Engineer: The target is the epsilon chain of ATP synthase from candidate-phyla bacteria, possibly just one domain of it. The site is a group of strands and adjoining loops, and the binder is a 63-residue minibinder.

Target: MHVTLVTLSGTRYDDVAKEVRLATPNGAMVVLPYHEPMTAVTTAGAVIIVDKVGEEEVFASYGGLMEVSENSVRLLLDEADHARDLVEEEIKEALESAIQLKAKAKDQTELTEAQRLIDRHEVRLGVAQLRRKTRR

Starting binder: MFLLKGRSGGVYLLKIDPDRLPEYAEEHNVVDAVEVPDDYDYSGVDPDDPPAIWAAAEEFARR

Backbone model:
Amino acid sequence: MHVTLVTLSGTRYDDVAKEVRLATPNGAMVVLPYHEPMTAVTTAGAVIIVDKVGEEEVFASYGGLMEVSENSVRLLLDEADHARDLVEEEIKEALESAIQLKAKAKDQTELTEAQRLIDRHEVRLGVAQLRRKTRR
Amino acid sequence: MFLLKGRSGGVYLLKIDPDRLPEYAEEHNVVDAVEVPDDYDYSGVDPDDPPAIWAAAEEFARR
């Protein structure tokens, strides 16, 4: 199947793949070739694209849309950070800072923003740790 | 996790609570489902062959 991953900054993937793994509000999904046509909201999590030889491209995603038709998958994401660009120690520091912002929050607006930062960095940390599995 | 079959015969995997699956299936025209482990390995089956993927999952579930 053909997979296209597009963000606001441009196309991040445009090639043939044998599966795509992503998060939806209903749970983690694995899209396979000849999937039923559909449109779905994607949620924060890893997006993993596996080519026909089994090589993986891993991205941290924070939400968007998936469109499946005619054996093609289009991922329209606000952002996608490639796993190779993520540094685990930097993410751990950012997560700790976001937790402290939550602890200092004085109202619901500050609490909500701090929680968004925590959630974002948790996604990035999970993706960075998946990269460790692919390095042997 | 569940292997789901759509009206067109295409298959996909979804990690969804079993309690939510009936509502999901009605909303997304899922015609059949087979429960598989979260680490289910279909690497021995051609990913371009939905009937083969389905048959392998059904046989696995019968064990």

Analyst: All structures and binding outcomes here come from computation rather than measurement. Initially, the binder's second strand pairs with the target backbone at A28 and V30, while binder loops reach target E19, P33 and E36. Each variant is compared with the baseline, the best design so far.

Engineer: Binder loop residue R7 makes a backbone hydrogen bond to target E36. What does R7K do?

Analyst: It ranks about the same, so R7 stays. Lysine keeps the bond, which probably needs no particular side chain.

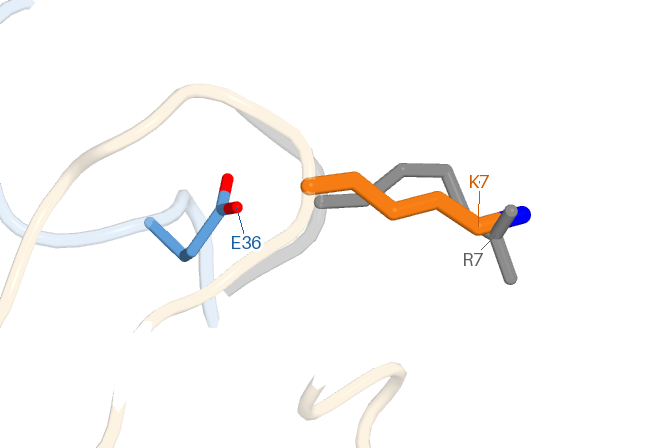
R7K beside target E36, with the old side chain gray, the new one orange and the target blue. These views use one predicted model apiece and draw its polar contacts as dashes; the text follows the consensus of the predictions, so the two can differ.

Engineer: And V11P, where the second-strand valine only grazes target L32 and H35?

Analyst: The ranking holds, and valine stays. Proline still grazes target L32. Binder G10 gains a backbone bond to target Y34 while binder R7 loses its own, perhaps an even trade.

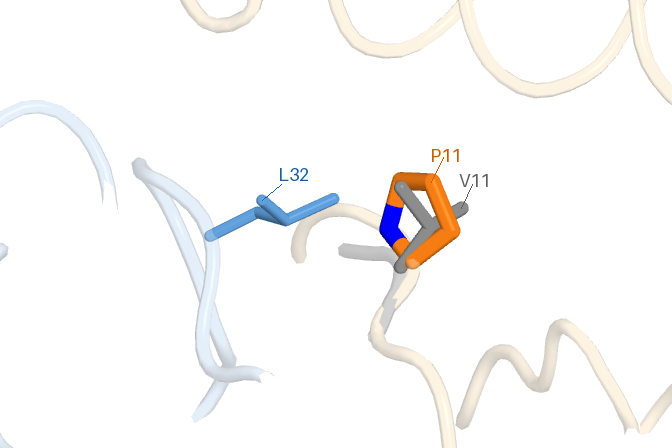
V11P with target L32.

Engineer: On that strand, L13 pairs backbones with target V30 and rests against it. What about L13F?

Analyst: This variant is expected to be a stronger binder and becomes the baseline. Phenylalanine keeps those contacts and reaches target L32, likely covering the hydrophobic patch more fully. Binder Y12, Y42 and I53 also gain packing against target M38, E19 and L32, respectively.

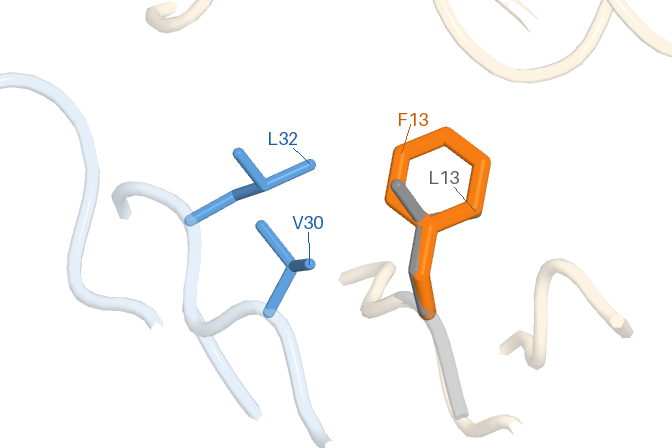
L13F with target V30 and L32.

Engineer: Y24, in the binder's first helix, leans on target N26. How does Y24H fare?

Analyst: It ranks level and is not kept. Histidine hydrogen-bonds to target N26, and binder H28 meets target M38, but binder L14 leaves target N26 and G27, possibly cancelling those gains.

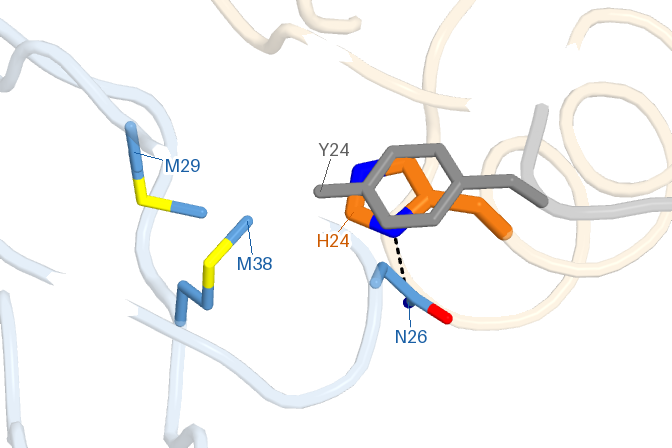
Y24H with target N26, M29 and M38.

Engineer: What about V11P on this baseline, where valine skims target L32, Y34 and H35?

Analyst: Again the ranking is unchanged, and valine remains. Binder G9 and G10 gain backbone bonds to the target's Y34–E36 stretch, perhaps offset by binder R7 losing its bond and binder I53 leaving target L32.

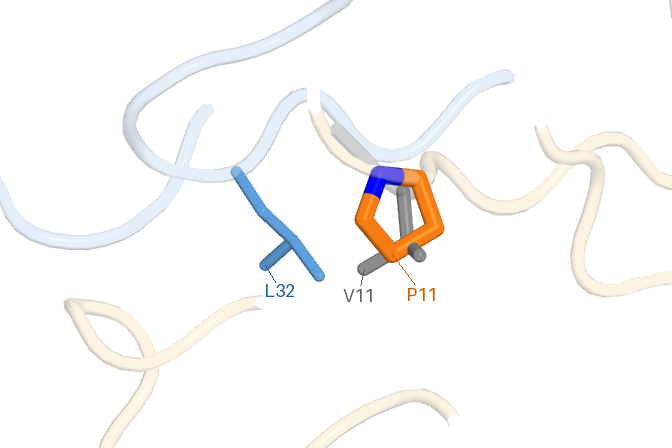
V11P beside target L32.

Engineer: Does R7Q matter, given arginine's backbone bond to target E36?

Analyst: It makes no appreciable difference, so R7 stays. Glutamine forms the same bond, suggesting that the positive charge is dispensable.

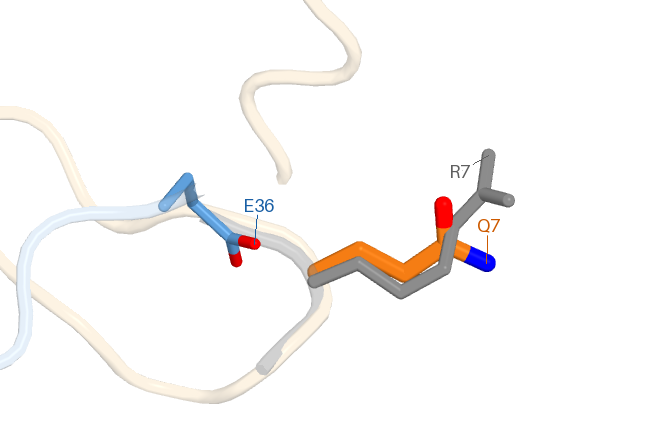
R7Q with target E36.

Engineer: I53, in the binder's second helix, touches target L32. What follows from I53Y?

Analyst: A similar ranking, and the baseline stands. Tyrosine still meets target L32, but binder R7, Y42 and P47 lose contacts with target E36, L32 and P33, respectively. The extra bulk seems tolerated without helping.

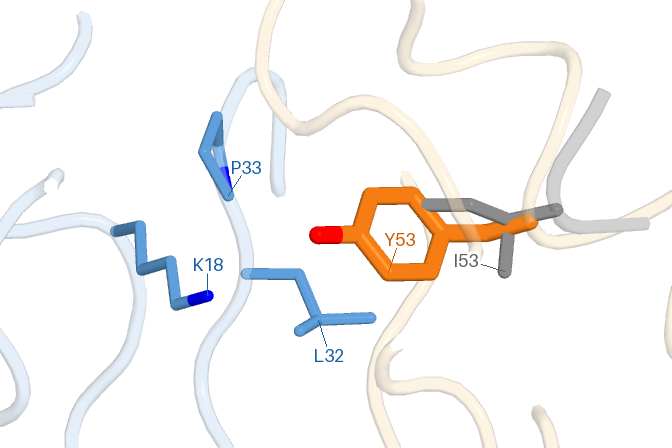
I53Y with target K18, L32 and P33.

Engineer: In the binder's first helix, R20 hydrogen-bonds to target N26. And with R20H?

Analyst: The variant ranks alongside the baseline and is set aside. Histidine has no lasting target contact, so that bond probably contributes little.

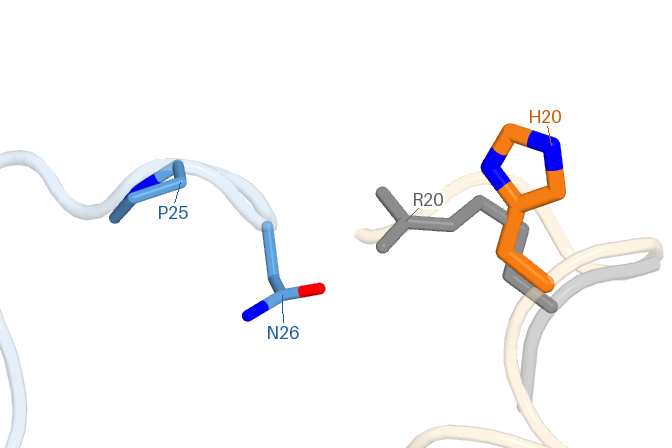
R20H with target P25 and N26.

Engineer: Binder strand residue L14 lies against target N26, G27 and M29. What does L14Q change?

Analyst: Predicted binding is comparable, and leucine stays. Glutamine keeps touching target M29 and hydrogen-bonds to target T24 and the backbone of G27 and A28. Polar bonds apparently can substitute for leucine's packing here.

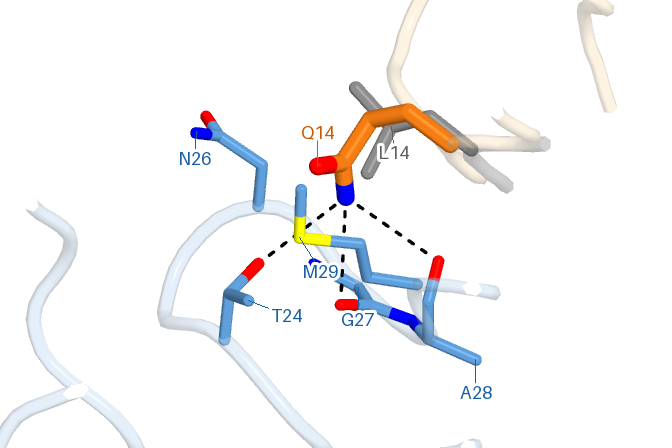
L14Q with target T24 and N26 through M29.

Engineer: Nearby, binder Y12 contacts target M29, H35 and M38. How about removing its hydroxyl with Y12F?

Analyst: It ranks much the same and is not adopted. Phenylalanine retains target M29 and H35 but loses M38, so the hydroxyl appears nonessential.

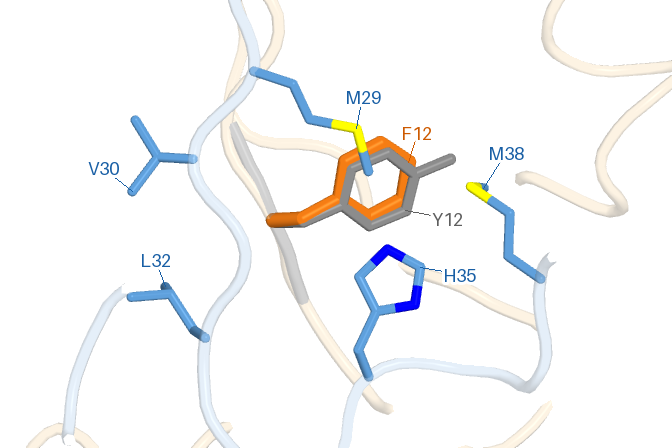
Y12F with target M29, H35 and M38.

Engineer: Binder K15 pairs backbones with target A28. What happens with K15N?

Analyst: The ranking stays put, as does lysine. Asparagine preserves the pairing, as one might expect of a main-chain bond, though binder Y12 slips off target M38.

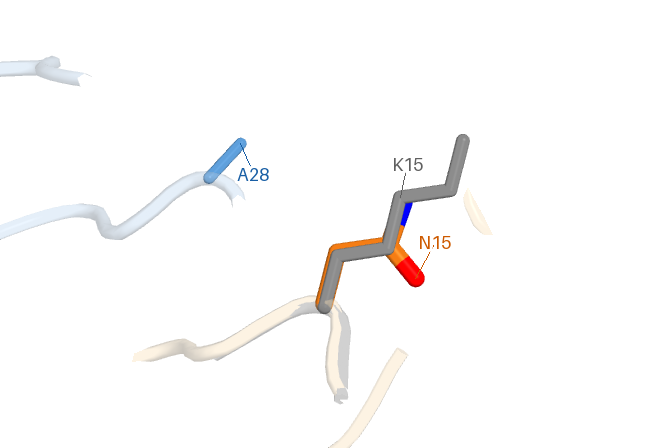
K15N with target A28.

Engineer: R20K replaces the arginine bonded to target N26 while keeping its charge. The result?

Analyst: Neither better nor worse, so R20 remains. Like histidine, lysine finds no stable target contact, again suggesting that the bond is optional.

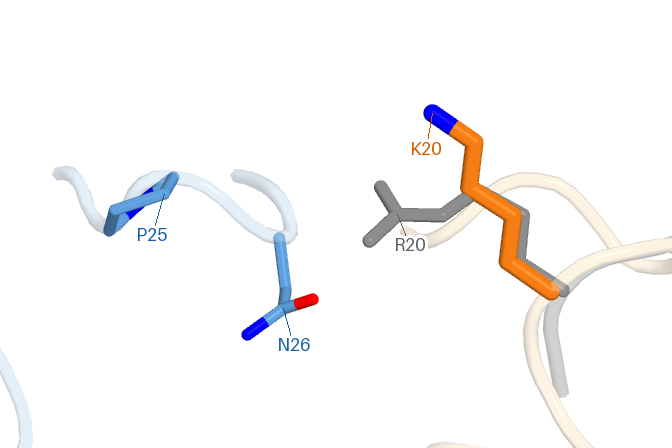
R20K with target P25 and N26.

Engineer: Binder F13 covers target V30 and L32 and pairs with the V30 backbone. What about F13Y?

Analyst: It is on a par with the baseline, which keeps F13. Tyrosine makes the same contacts, although binder Y42 leaves target L32. Either aromatic ring seems to suit this patch.

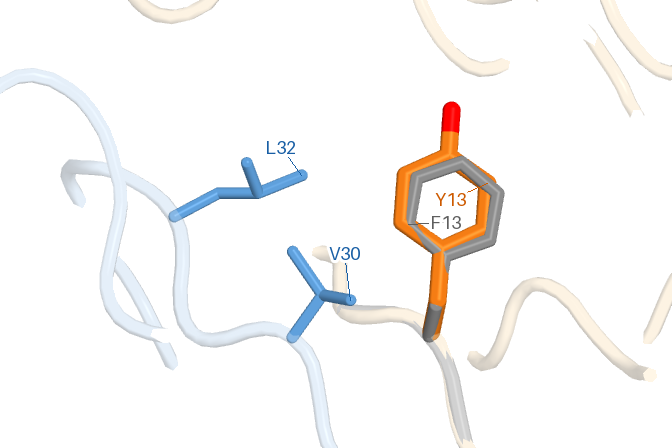
F13Y with target V30 and L32.

Engineer: G6, in the binder's first strand, hardly reaches target E36. How does G6K rank?

Analyst: Better, and it joins L13F in the baseline. Lysine lies along target H35 and E36 and forms a salt bridge with the latter. Binder R7 and S8 lose backbone bonds to that glutamate, but added packing and complementary charge likely outweigh this.

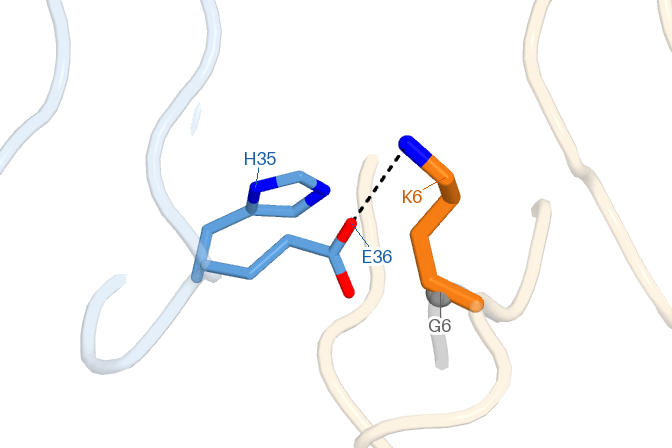
G6K with target H35 and E36.

Engineer: What does Y24N do, replacing the ring that rests on target N26?

Analyst: It is expected to be a far weaker binder, so Y24 stays. No reliable binding arrangement emerges, leaving its contacts unknown. Since histidine is tolerated on an earlier baseline, a ring may be needed to support the interface or the binder's fold.

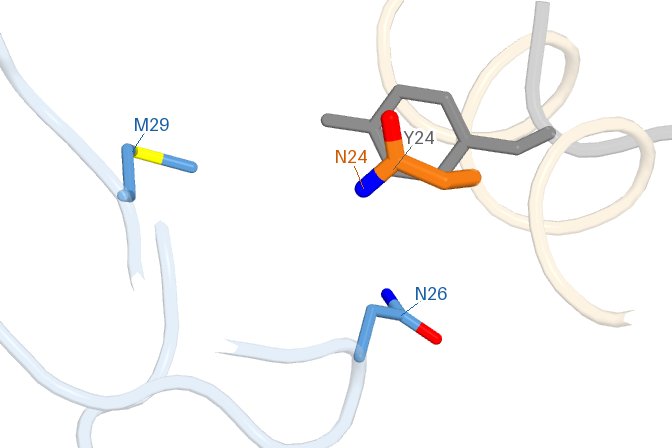
Y24N with target N26 and M29.

Engineer: K15E reverses the charge where the binder pairs with target A28. What happens?

Analyst: It ranks about equally and is not carried forward. Glutamate keeps the backbone bond and adds packing against target A28. With asparagine also tolerated, charge seems unimportant here.

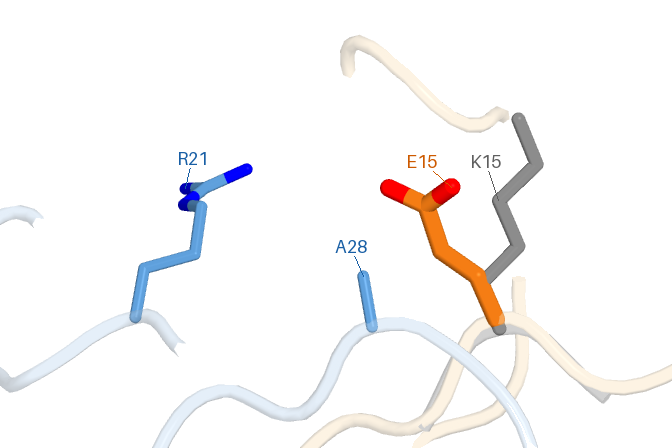
K15E with target R21 and A28.

Engineer: And Y12M, where tyrosine sits against target M29, H35 and M38?

Analyst: That ranks better and enters the baseline. Methionine touches the same residues, and its flexible chain may fit them better than either aromatic ring. New hydrogen bonds also link binder K6 to target H35, and binder N29 and the S8 backbone to target E36.

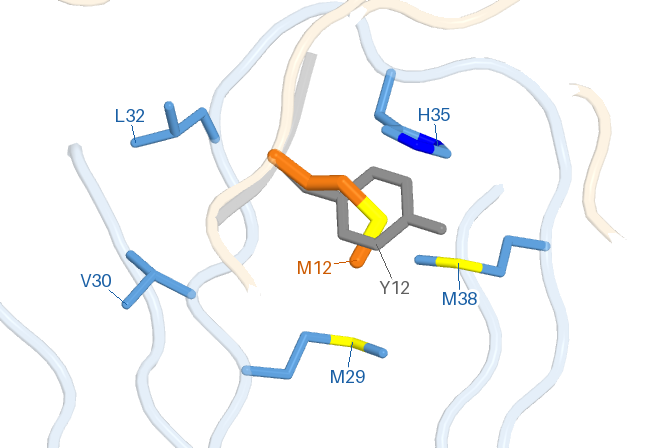
Y12M with target M29, H35 and M38.

Engineer: E58, in the binder's second helix, has no persistent target contact. What about E58L?

Analyst: The ranking is essentially unmoved, and E58 stays. Leucine makes no lasting contact either, probably because the position is too far from the target.

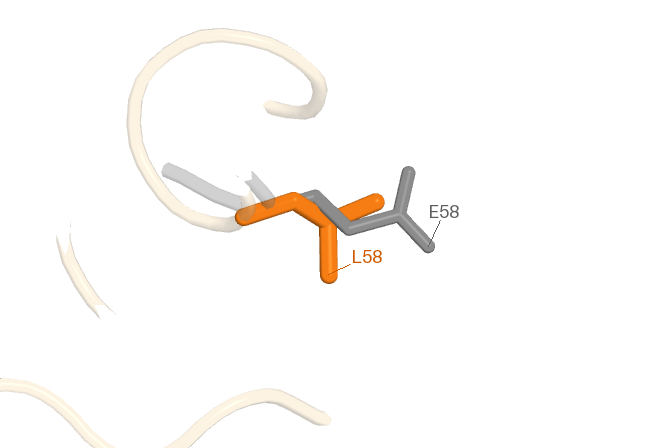
E58L, with no target residue near enough to draw.

Engineer: Binder loop residue D48 touches target Y34. How does D48M fare?

Analyst: It ranks far worse, so aspartate is retained. Methionine touches target P33 and Y34, while binder Y42 leaves target L32. That loss is tolerated in other variants, so the contacts don't explain the drop.

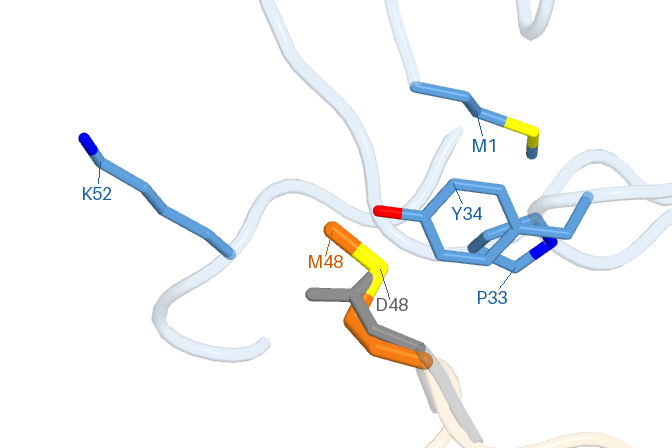
D48M with target P33, Y34 and K52.

Engineer: Which design is best overall?

Analyst: The one carrying the replacements L13F, G6K and Y12M. It is expected to be a far stronger binder than the start, and its interface is predicted with confidence.

Final binder: MFLLKKRSGGVMFLKIDPDRLPEYAEEHNVVDAVEVPDDYDYSGVDPDDPPAIWAAAEEFARR

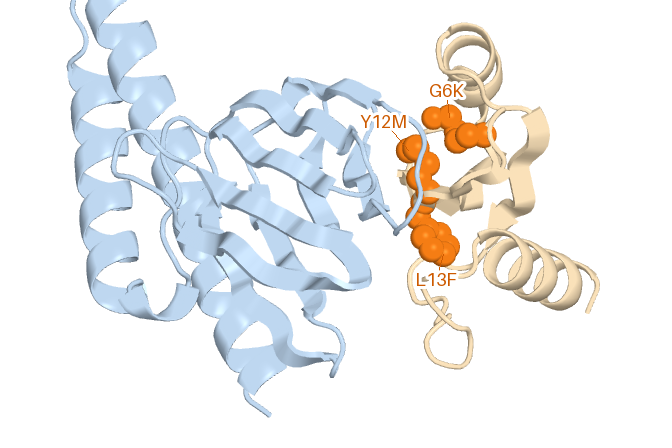
The final complex, with the target pale blue, the binder pale orange and the G6K, Y12M and L13F side chains as orange spheres.

Engineer: What does this target want from a binder?

Analyst: The predictions favor a strand that pairs with target V30 and A28 through binder positions 13 and 15. Position 13 does best with an aromatic ring spanning target V30 and L32, and position 12 with methionine against target M29, H35 and M38. Binder position 14 accepts leucine or glutamine, and 15 tolerates either charge.

Around target H35 and E36, they favor lysine at binder position 6, accompanied by hydrogen bonds from binder S8 and N29. Binder Y42, P47 and I53 extend the interface over target E19, K18 and L32.

They also favor keeping a ring at binder position 24 and aspartate at 48, and avoiding asparagine at the former and methionine at the latter. Extra contacts alone are a poor guide, since several variants add hydrogen bonds or packing without improving predicted binding.